# Minibinder variants against Saccharomycetales single-stranded DNA-binding protein

The target is single-stranded DNA-binding protein from Saccharomycetales.

Target sequence: MFKQSIRSFSTTIKPQLAKMSLIGTIGSDLIKQTTSNGKDYLRYSIAVNSKNKGEQLTSWFNIACFNELQINFMTEYLGKGSKIFVEADVSNTNYEKSDGSKSTNLMLFQTNFEVLKYPKNESTEEAT

Starting binder: DNHAALLAQIPIAYPSSDEEFADAADVLFDFMDDLEDLEREARRRGYSRRQYRRALRRILRRARRRMREVHEYYERKAAQ

Predicted structure:
């Protein structure tokens, strides 16, 4: 930082962004996990289908959610087969294993979701 | 929120087990607590932007170190 307080351009963190939005079907049971320190989190998979001429393609994504309210709602009201919109922040880690080989880990950290379609049987009976 | 965006700055190696991921999740939860503490302290003491960023960088470095230690522990455990 030259000319300290007058030219404080070095105090700005360069913004970077990796985000993903998905519309897909939950493909795994929604079972709340708990750390040894008693903190709840949720990991689940979501299937995203594309219909191109010639074939259908399914892409699977693993999502991690650490938001207590979202976890409680999803585990109570949703499950395998639910259709949702999900927003996530993305991390794709490159790292070296102890044997010297290289690997990657794609992480999707859920920030928000919306329900597009509830599981088939929940909408029909409890309304009365 | 802002916490979720910052979680992506803590590299996580592919976990070998649900047990490893749970320990990684604790590192992330501790980082979120440290971030809340930083935000409270910054408001109380009137941190400048530079002071805030320096403190943030410090807690990020700690979280990154702890995350590496989690992965290394489970790598050694799997090799036994």
């Amino acid at each position: 930082m030259f000319k300290q307080s007058i030219r404080s351009f070095s105090t700005t963190i360069k913004p970077q962004l990796a985000k993903m939005s998905l519309i897909g079907t939950i493909g795994s049971d929604l079972i709340k996990q708990t750390t040894s320190n008693g903190k709840d989190y949720l990991r689940y998979s979501i299937a995203v289908n594309s219909k191109n001429k010639g074939e259908q393609l399914t892409s699977w994504f693993n999502i991690a959610c650490f938001n207590e309210l979202q976890i409680n709602f999803m585990t109570e009201y949703l499950g395998k087969g639910s259709k949702i919109f999900v927003e996530a922040d993305v991390s794709n880690t490159n790292y070296e294993k102890s044997d010297g080989s290289k690997s990657t880990n794609l992480m999707l950290f859920q920030t928000n979701f919306e329900v597009l379609k509830y599981p088939k049987n929940e909408s029909t009976e409890e309304a009365t | 929120d802002n916490h979720a965006a910052l979680l992506a700055q803590i590299p996580i190696a592919y976990p070998s087990s649900d047990e490893e991921f749970a320990d990684a999740a604790d590192v992330l939860f501790d980082f979120m607590d440290d971030l809340e503490d930083l935000e409270r302290e910054a408001r109380r003491r009137g941190y400048s932007r530079r002071q805030y960023r320096r403190a943030l960088r410090r807690i990020l470095r700690r979280a990154r170190r702890r995350m590496r230690e989690v992965h290394e522990y489970y790598e050694r455990k799997a090799a036994q």

All structures and outcomes described here are computed predictions, unverified by measurement.

## Ala4 to Phe, Ile10 to Ala, Tyr14 to Glu

What do these replacements in the binder's first helix and following loop do?

Result: Predicted affinity falls, so the starting design remains the reference, the best design so far and the basis for each variant. Phe4 packs against target Phe66, Asp89 and Phe109, where alanine made little contact. Ala10 grazes the target, and Glu14 still hydrogen-bonds to target Tyr95. However, the binder shifts, separating its Ile12 from target Phe109 and its Phe21 from target Phe66. No single replacement can be blamed.

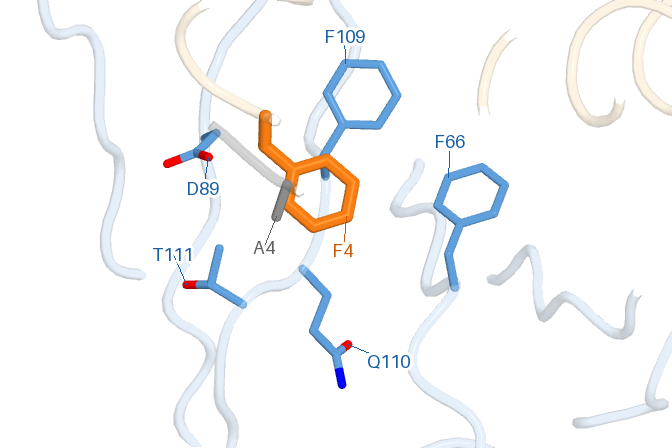
Ala4 to Phe, with the old side chain gray, the new one orange, and target residues including Phe66, Asp89 and Phe109 blue. Each close-up shows one of several predicted models, with close polar atoms joined by dashes; some don't hold up in repeat predictions, and the text doesn't count them.

## Asp26 to Glu

How does a longer acid fare in the binder's second helix?

Result: The predicted loss is large. Asp26 hydrogen-bonds to target Thr35, Ser36 and Asn37, while glutamate misses Ser36. The binder moves, and its Ala5 loses a backbone hydrogen bond to target Asp89. With charge unchanged, length probably matters.

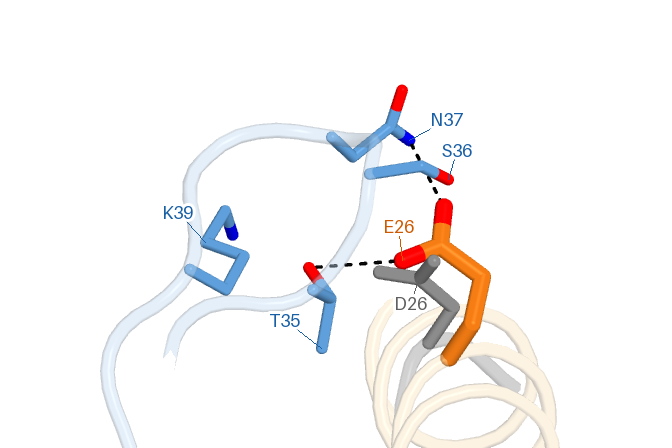
Asp26 to Glu beside target Thr35, Ser36 and Asn37.

## Phe29 to Leu

What happens when leucine replaces this second-helix ring?

Result: Predicted affinity falls sharply. Phe29 rests against target Thr35, Lys39, Tyr41 and Phe66, of which leucine reaches only Lys39 and Phe66. The binder shifts, gaining a salt bridge from its Asp30 to target Lys39 but losing backbone hydrogen bonds to target Thr93 and Tyr95. Hydrophobicity alone seems insufficient.

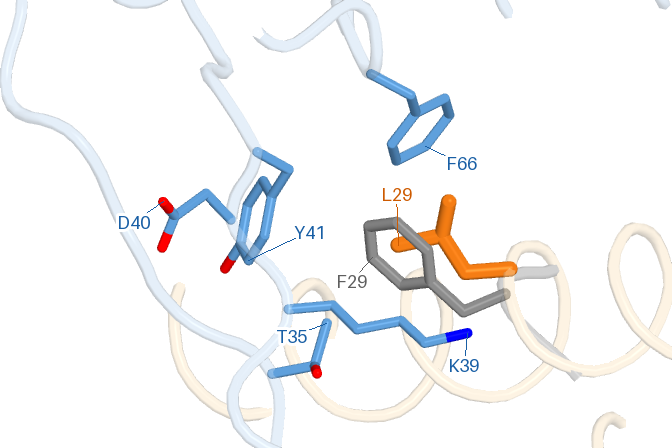
Phe29 to Leu among target Thr35, Lys39, Tyr41 and Phe66.

## Phe29 to His

How does histidine compare at the same binder position?

Result: It is computed to be strongly unfavorable, and no reliable binding arrangement emerges. Its smaller, more polar ring may be a poor partner for target Tyr41 and Phe66.

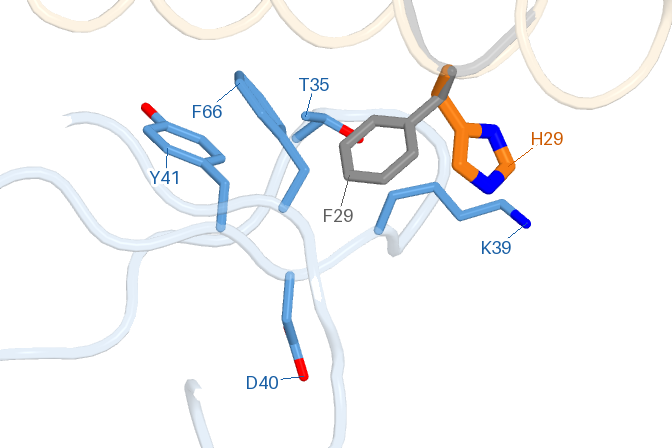
Phe29 to His, overlaid on the reference pose, near target Tyr41 and Phe66.

## Ala13 to Asn, Leu28 to Met, Phe29 to Asp

What follows from changing the binder's loop and second helix together?

Result: There is a large predicted loss, with the binder's placement uncertain. In the reference, Ala13 touches target Tyr95, and Leu28 and Phe29 touch target Phe66. A charge in place of Phe29 is plausibly costly, though this variant does not isolate it.

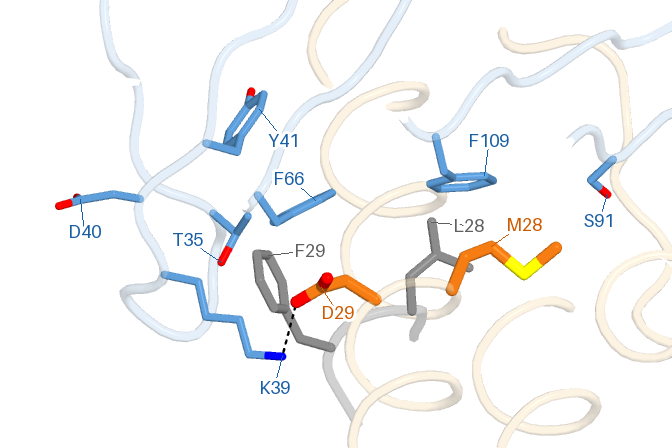
Phe29 to Asp and Leu28 to Met near target Tyr41, Phe66 and Phe109.

## Asp33 to Glu

What does lengthening this second-helix acid do?

Result: Predicted affinity falls steeply, and the binder cannot be placed reliably. Asp33 only brushes target Lys39, so the contacts do not explain the loss.

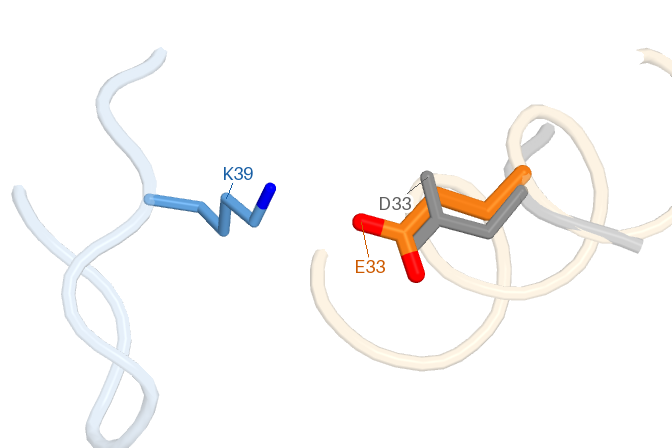
Asp33 to Glu, overlaid on the reference pose, beside target Lys39.

## Pro15 to His

How does the binder's loop respond to histidine here?

Result: The replacement is computed to be unfavorable. Histidine hydrogen-bonds to target Arg43, which proline hardly reached, but the loop loses backbone hydrogen bonds to target Thr93 and Asn105. Proline's rigidity may keep the loop aligned with these strands.

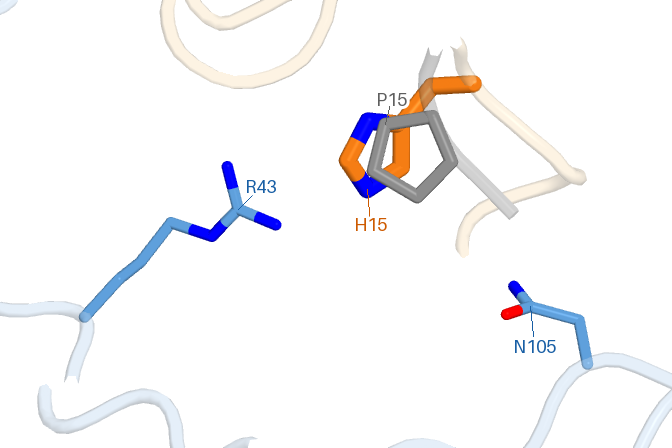
Pro15 to His beside target Arg43 and Asn105.

## Ala4 to Met, Tyr14 to Glu, Phe21 to Tyr

What comes of these replacements across the binder's first helix, loop and second helix?

Result: Predicted affinity rises, and this variant becomes the reference. Met4 packs against target Phe109 and Thr111, perhaps filling space that alanine left open. Glu14 preserves the backbone hydrogen bond to target Tyr95, which needs no particular side chain. Tyr21 retains target Tyr41, Arg43 and Met107 but leaves Phe66. Some contacts elsewhere disappear, and credit belongs to the combination.

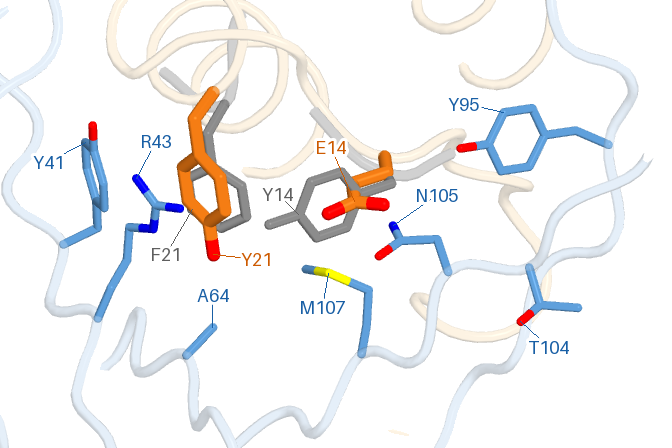
Phe21 to Tyr and Tyr14 to Glu with target Tyr41, Arg43, Tyr95 and Met107.

## Ala5 to Ile, Ala13 to Arg, Leu28 to Gln

What if two binder alanines grow and a second-helix leucine turns polar?

Result: The combination is computed to be very unfavorable, yielding no dependable pose. In the reference, Leu28 lies against target Phe66 and Phe109, rings that may suit an amide poorly. Added bulk near target Asp89 or Tyr95 could also contribute.

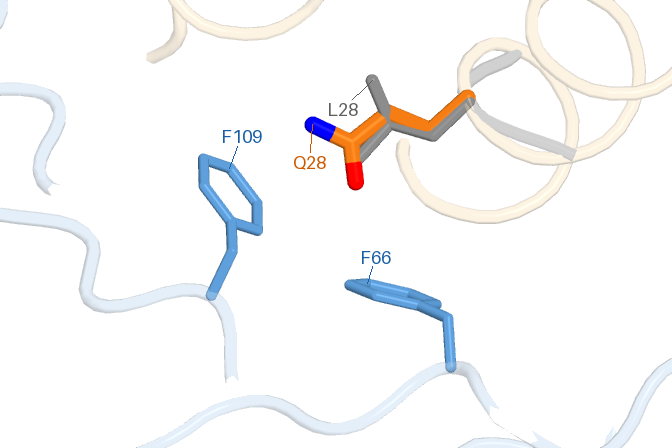
Leu28 to Gln, overlaid on the reference pose, near target Phe66 and Phe109.

## Pro11 to Met

How does a flexible hydrophobic residue fare in the binder's loop?

Result: It brings a large predicted loss. Proline skims target Thr93, whereas methionine settles against target Met107 and Phe109. The binder moves, losing the backbone hydrogen bond from its Ile12 to target Asn105. Binder Tyr21 and Leu28 also leave target Met107 and Phe109, respectively, suggesting that the new packing displaces the old.

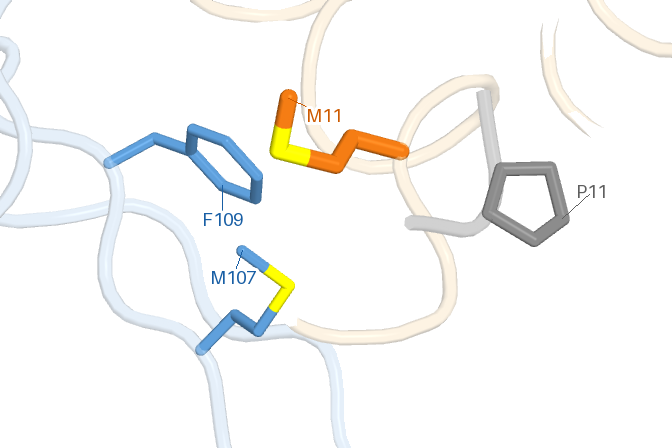
Pro11 to Met near target Met107 and Phe109, with the reference overlaid on the new pose.

## Met4 to Leu, Ala8 to Thr, Tyr21 to Phe

What happens when the binder's first helix takes branched residues and Phe21 returns?

Result: Predicted affinity falls greatly, leaving no trustworthy pose. Branching might fit poorly where Met4 meets target Phe109 and Thr111, or where Ala8 meets target Ser91, but the three effects cannot be separated.

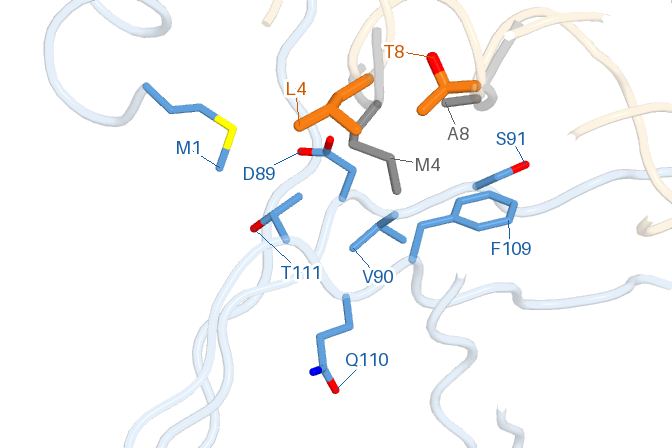
Met4 to Leu and Ala8 to Thr, overlaid on the reference pose, near target Ser91, Phe109 and Thr111.

## Tyr21 to Asp

What does an acid do at this second-helix position?

Result: The outcome is a predicted loss. Asp21 hydrogen-bonds to target Tyr41 and forms a salt bridge with target Arg43, but lacks tyrosine's contact with target Met107. The binder shifts and its Asp18 loses its own bridge to that arginine, so the variant apparently trades one ion pair for another while giving up ring packing.

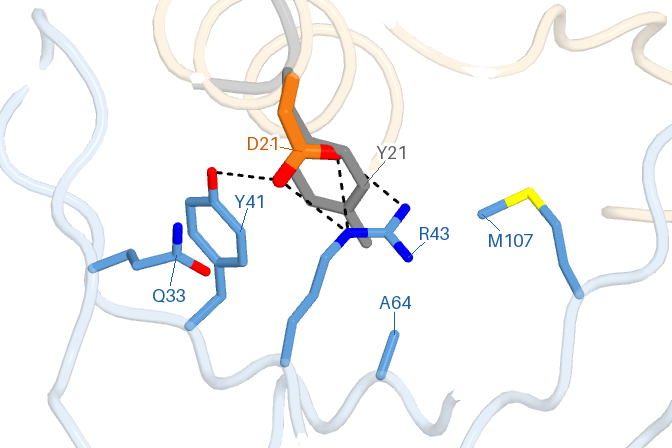
Tyr21 to Asp among target Tyr41, Arg43 and Met107.

## Ala13 to Pro, Tyr21 to Ala, Glu75 to Arg

How do these replacements in the binder's loop and last two helices combine?

Result: Together they are computed to be unfavorable. Pro13 stays against target Tyr95, and Arg75 packs against target Lys97 and Ser98, where glutamate made scant contact. Ala21 keeps target Arg43 but loses Tyr41 and Met107. The missing ring is a plausible, unisolated cause.

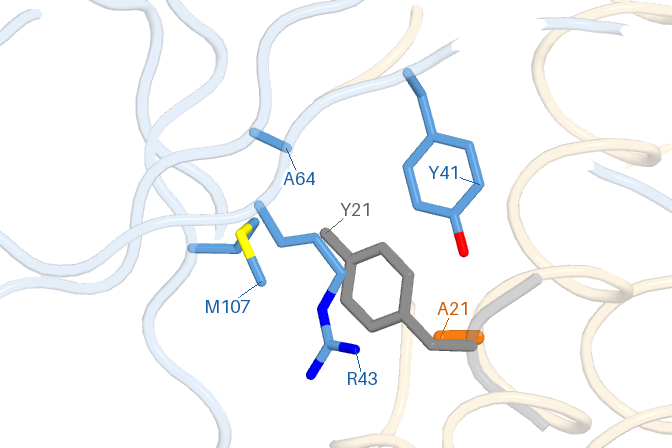
Tyr21 to Ala with target Tyr41, Arg43 and Met107.

## Leu7 to Trp, Ala13 to Tyr, Asp33 to Glu

What is the effect of enlarging three binder side chains?

Result: Predicted affinity falls markedly. Trp7 keeps leucine's contact with target Phe109 and adds Asp89 and Ser91. Tyr13 remains on target Tyr95, while Glu33 finds no stable partner. The binder shifts, and its Met4, Ala5 and Ala8 lose contacts, possibly because tryptophan crowds the first helix.

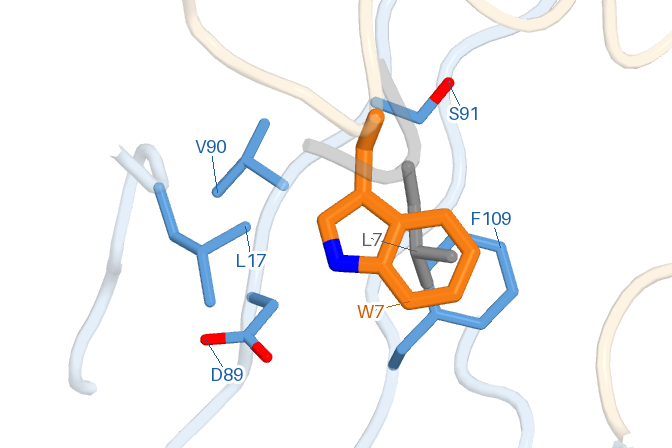
Leu7 to Trp near target Asp89, Ser91 and Phe109, with the reference overlaid on the new pose.

## Tyr21 to Phe, Leu28 to Asn, Glu75 to Thr

How does the binder fare with Phe21 and two small polar residues?

Result: The predicted loss is large, and the binding arrangement is uncertain. Asparagine may suit target Phe66 and Phe109 less than leucine does, although the other replacements could matter too.

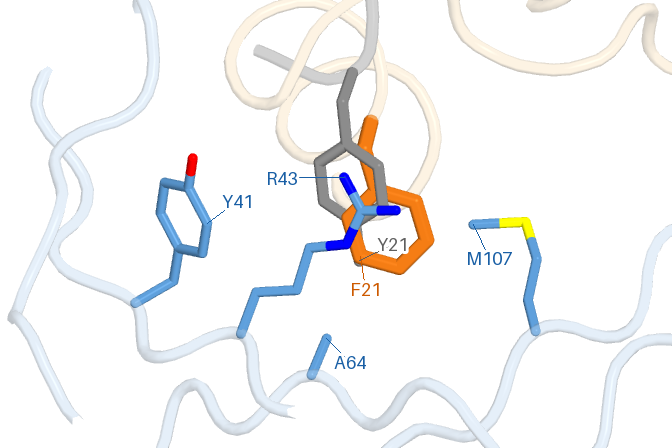
Tyr21 to Phe beside target Tyr41, Arg43 and Met107.

## Ala13 to Leu, Leu28 to Lys, Glu75 to Asp

What if the binder takes a loop leucine, a second-helix lysine and a shorter third-helix acid?

Result: This is computed to be highly unfavorable, with no reliable placement. Burying lysine's charge against target Phe66 and Phe109 could be costly, as could added bulk beside target Tyr95.

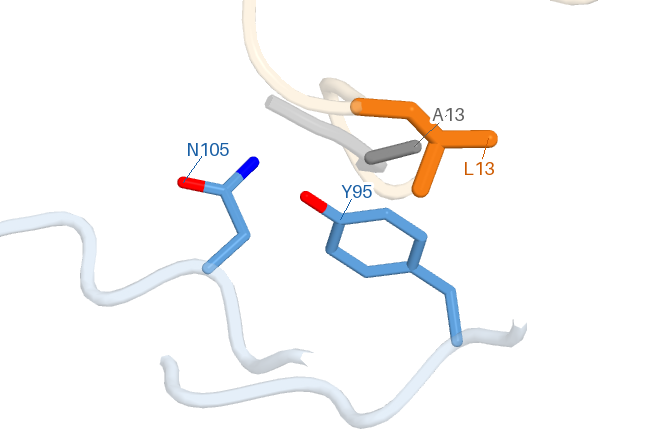
Ala13 to Leu near target Tyr95 and Asn105.

## Leu28 to Ala

What does trimming this second-helix side chain do?

Result: It gives a predicted gain and is carried into the reference. Ala28 keeps target Phe66 but releases Phe109. Binder Met4 and Leu7 now reach target Phe66, and Met4 also meets target Asp89. A small nonpolar residue may leave room for the first helix to settle closer.

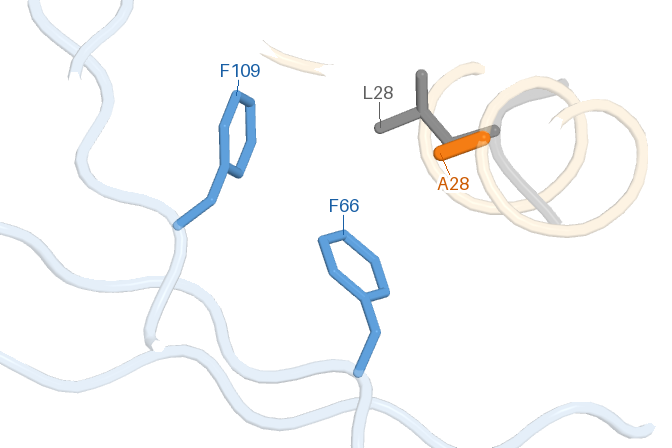
Leu28 to Ala beside target Phe66 and Phe109.

## Phe29 to Met

How does methionine fare next to the binder's new Ala28?

Result: Predicted affinity falls sharply, and no dependable pose is found. Phe29 spans target Thr35, Lys39, Asp40, Tyr41 and Phe66, a surface that a flexible chain probably covers less well than a flat ring.

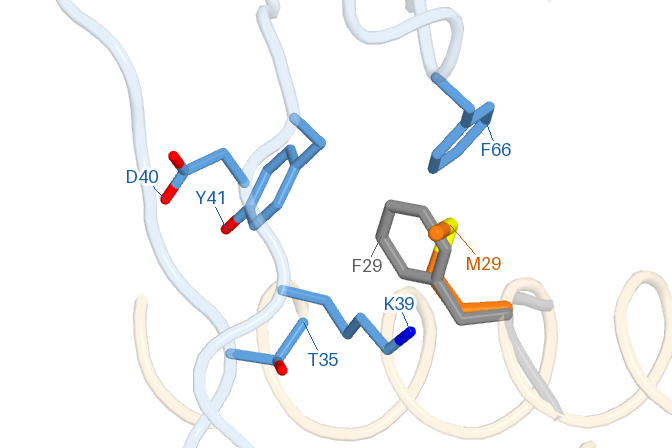
Phe29 to Met, overlaid on the reference pose, among target Thr35, Lys39, Tyr41 and Phe66.

## What does this target want from a binder?

The best design combines Ala4 to Met, Tyr14 to Glu, Phe21 to Tyr and Leu28 to Ala. Its predicted gain over the start is large, and its interface is modelled with confidence.

Final binder: DNHMALLAQIPIAEPSSDEEYADAADVAFDFMDDLEDLEREARRRGYSRRQYRRALRRILRRARRRMREVHEYYERKAAQ

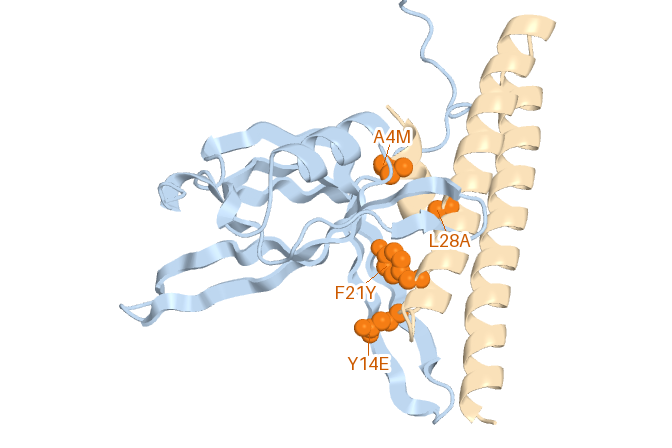
The final complex, with the target pale blue, the binder pale orange and side chains that differ from the start as orange spheres.

The predictions favor a second helix that presents rings on target Tyr41. Binder position 29 prefers phenylalanine over leucine, histidine or methionine, and position 21 prefers tyrosine over aspartate. Short acids accompany them, with binder Asp18 pairing with target Arg43 and binder Asp26 hydrogen-bonding to target Asn37.

Around target Phe66 and Phe109, the favored arrangement is nonpolar packing from binder Met4, Leu7 and Ala8, with a small alanine at position 28. The binder's loop contributes backbone hydrogen bonds from Ile12 and Glu14 to target Thr93, Asn105 and Tyr95, apparently supported by binder Pro11 and Pro15.

The predictions argue against replacing those prolines or lengthening binder Asp26 or Asp33. Polar residues at binder position 28 and bulky ones at 13 also look risky, although they appear only in combinations. A new contact is best judged alongside the contacts it displaces.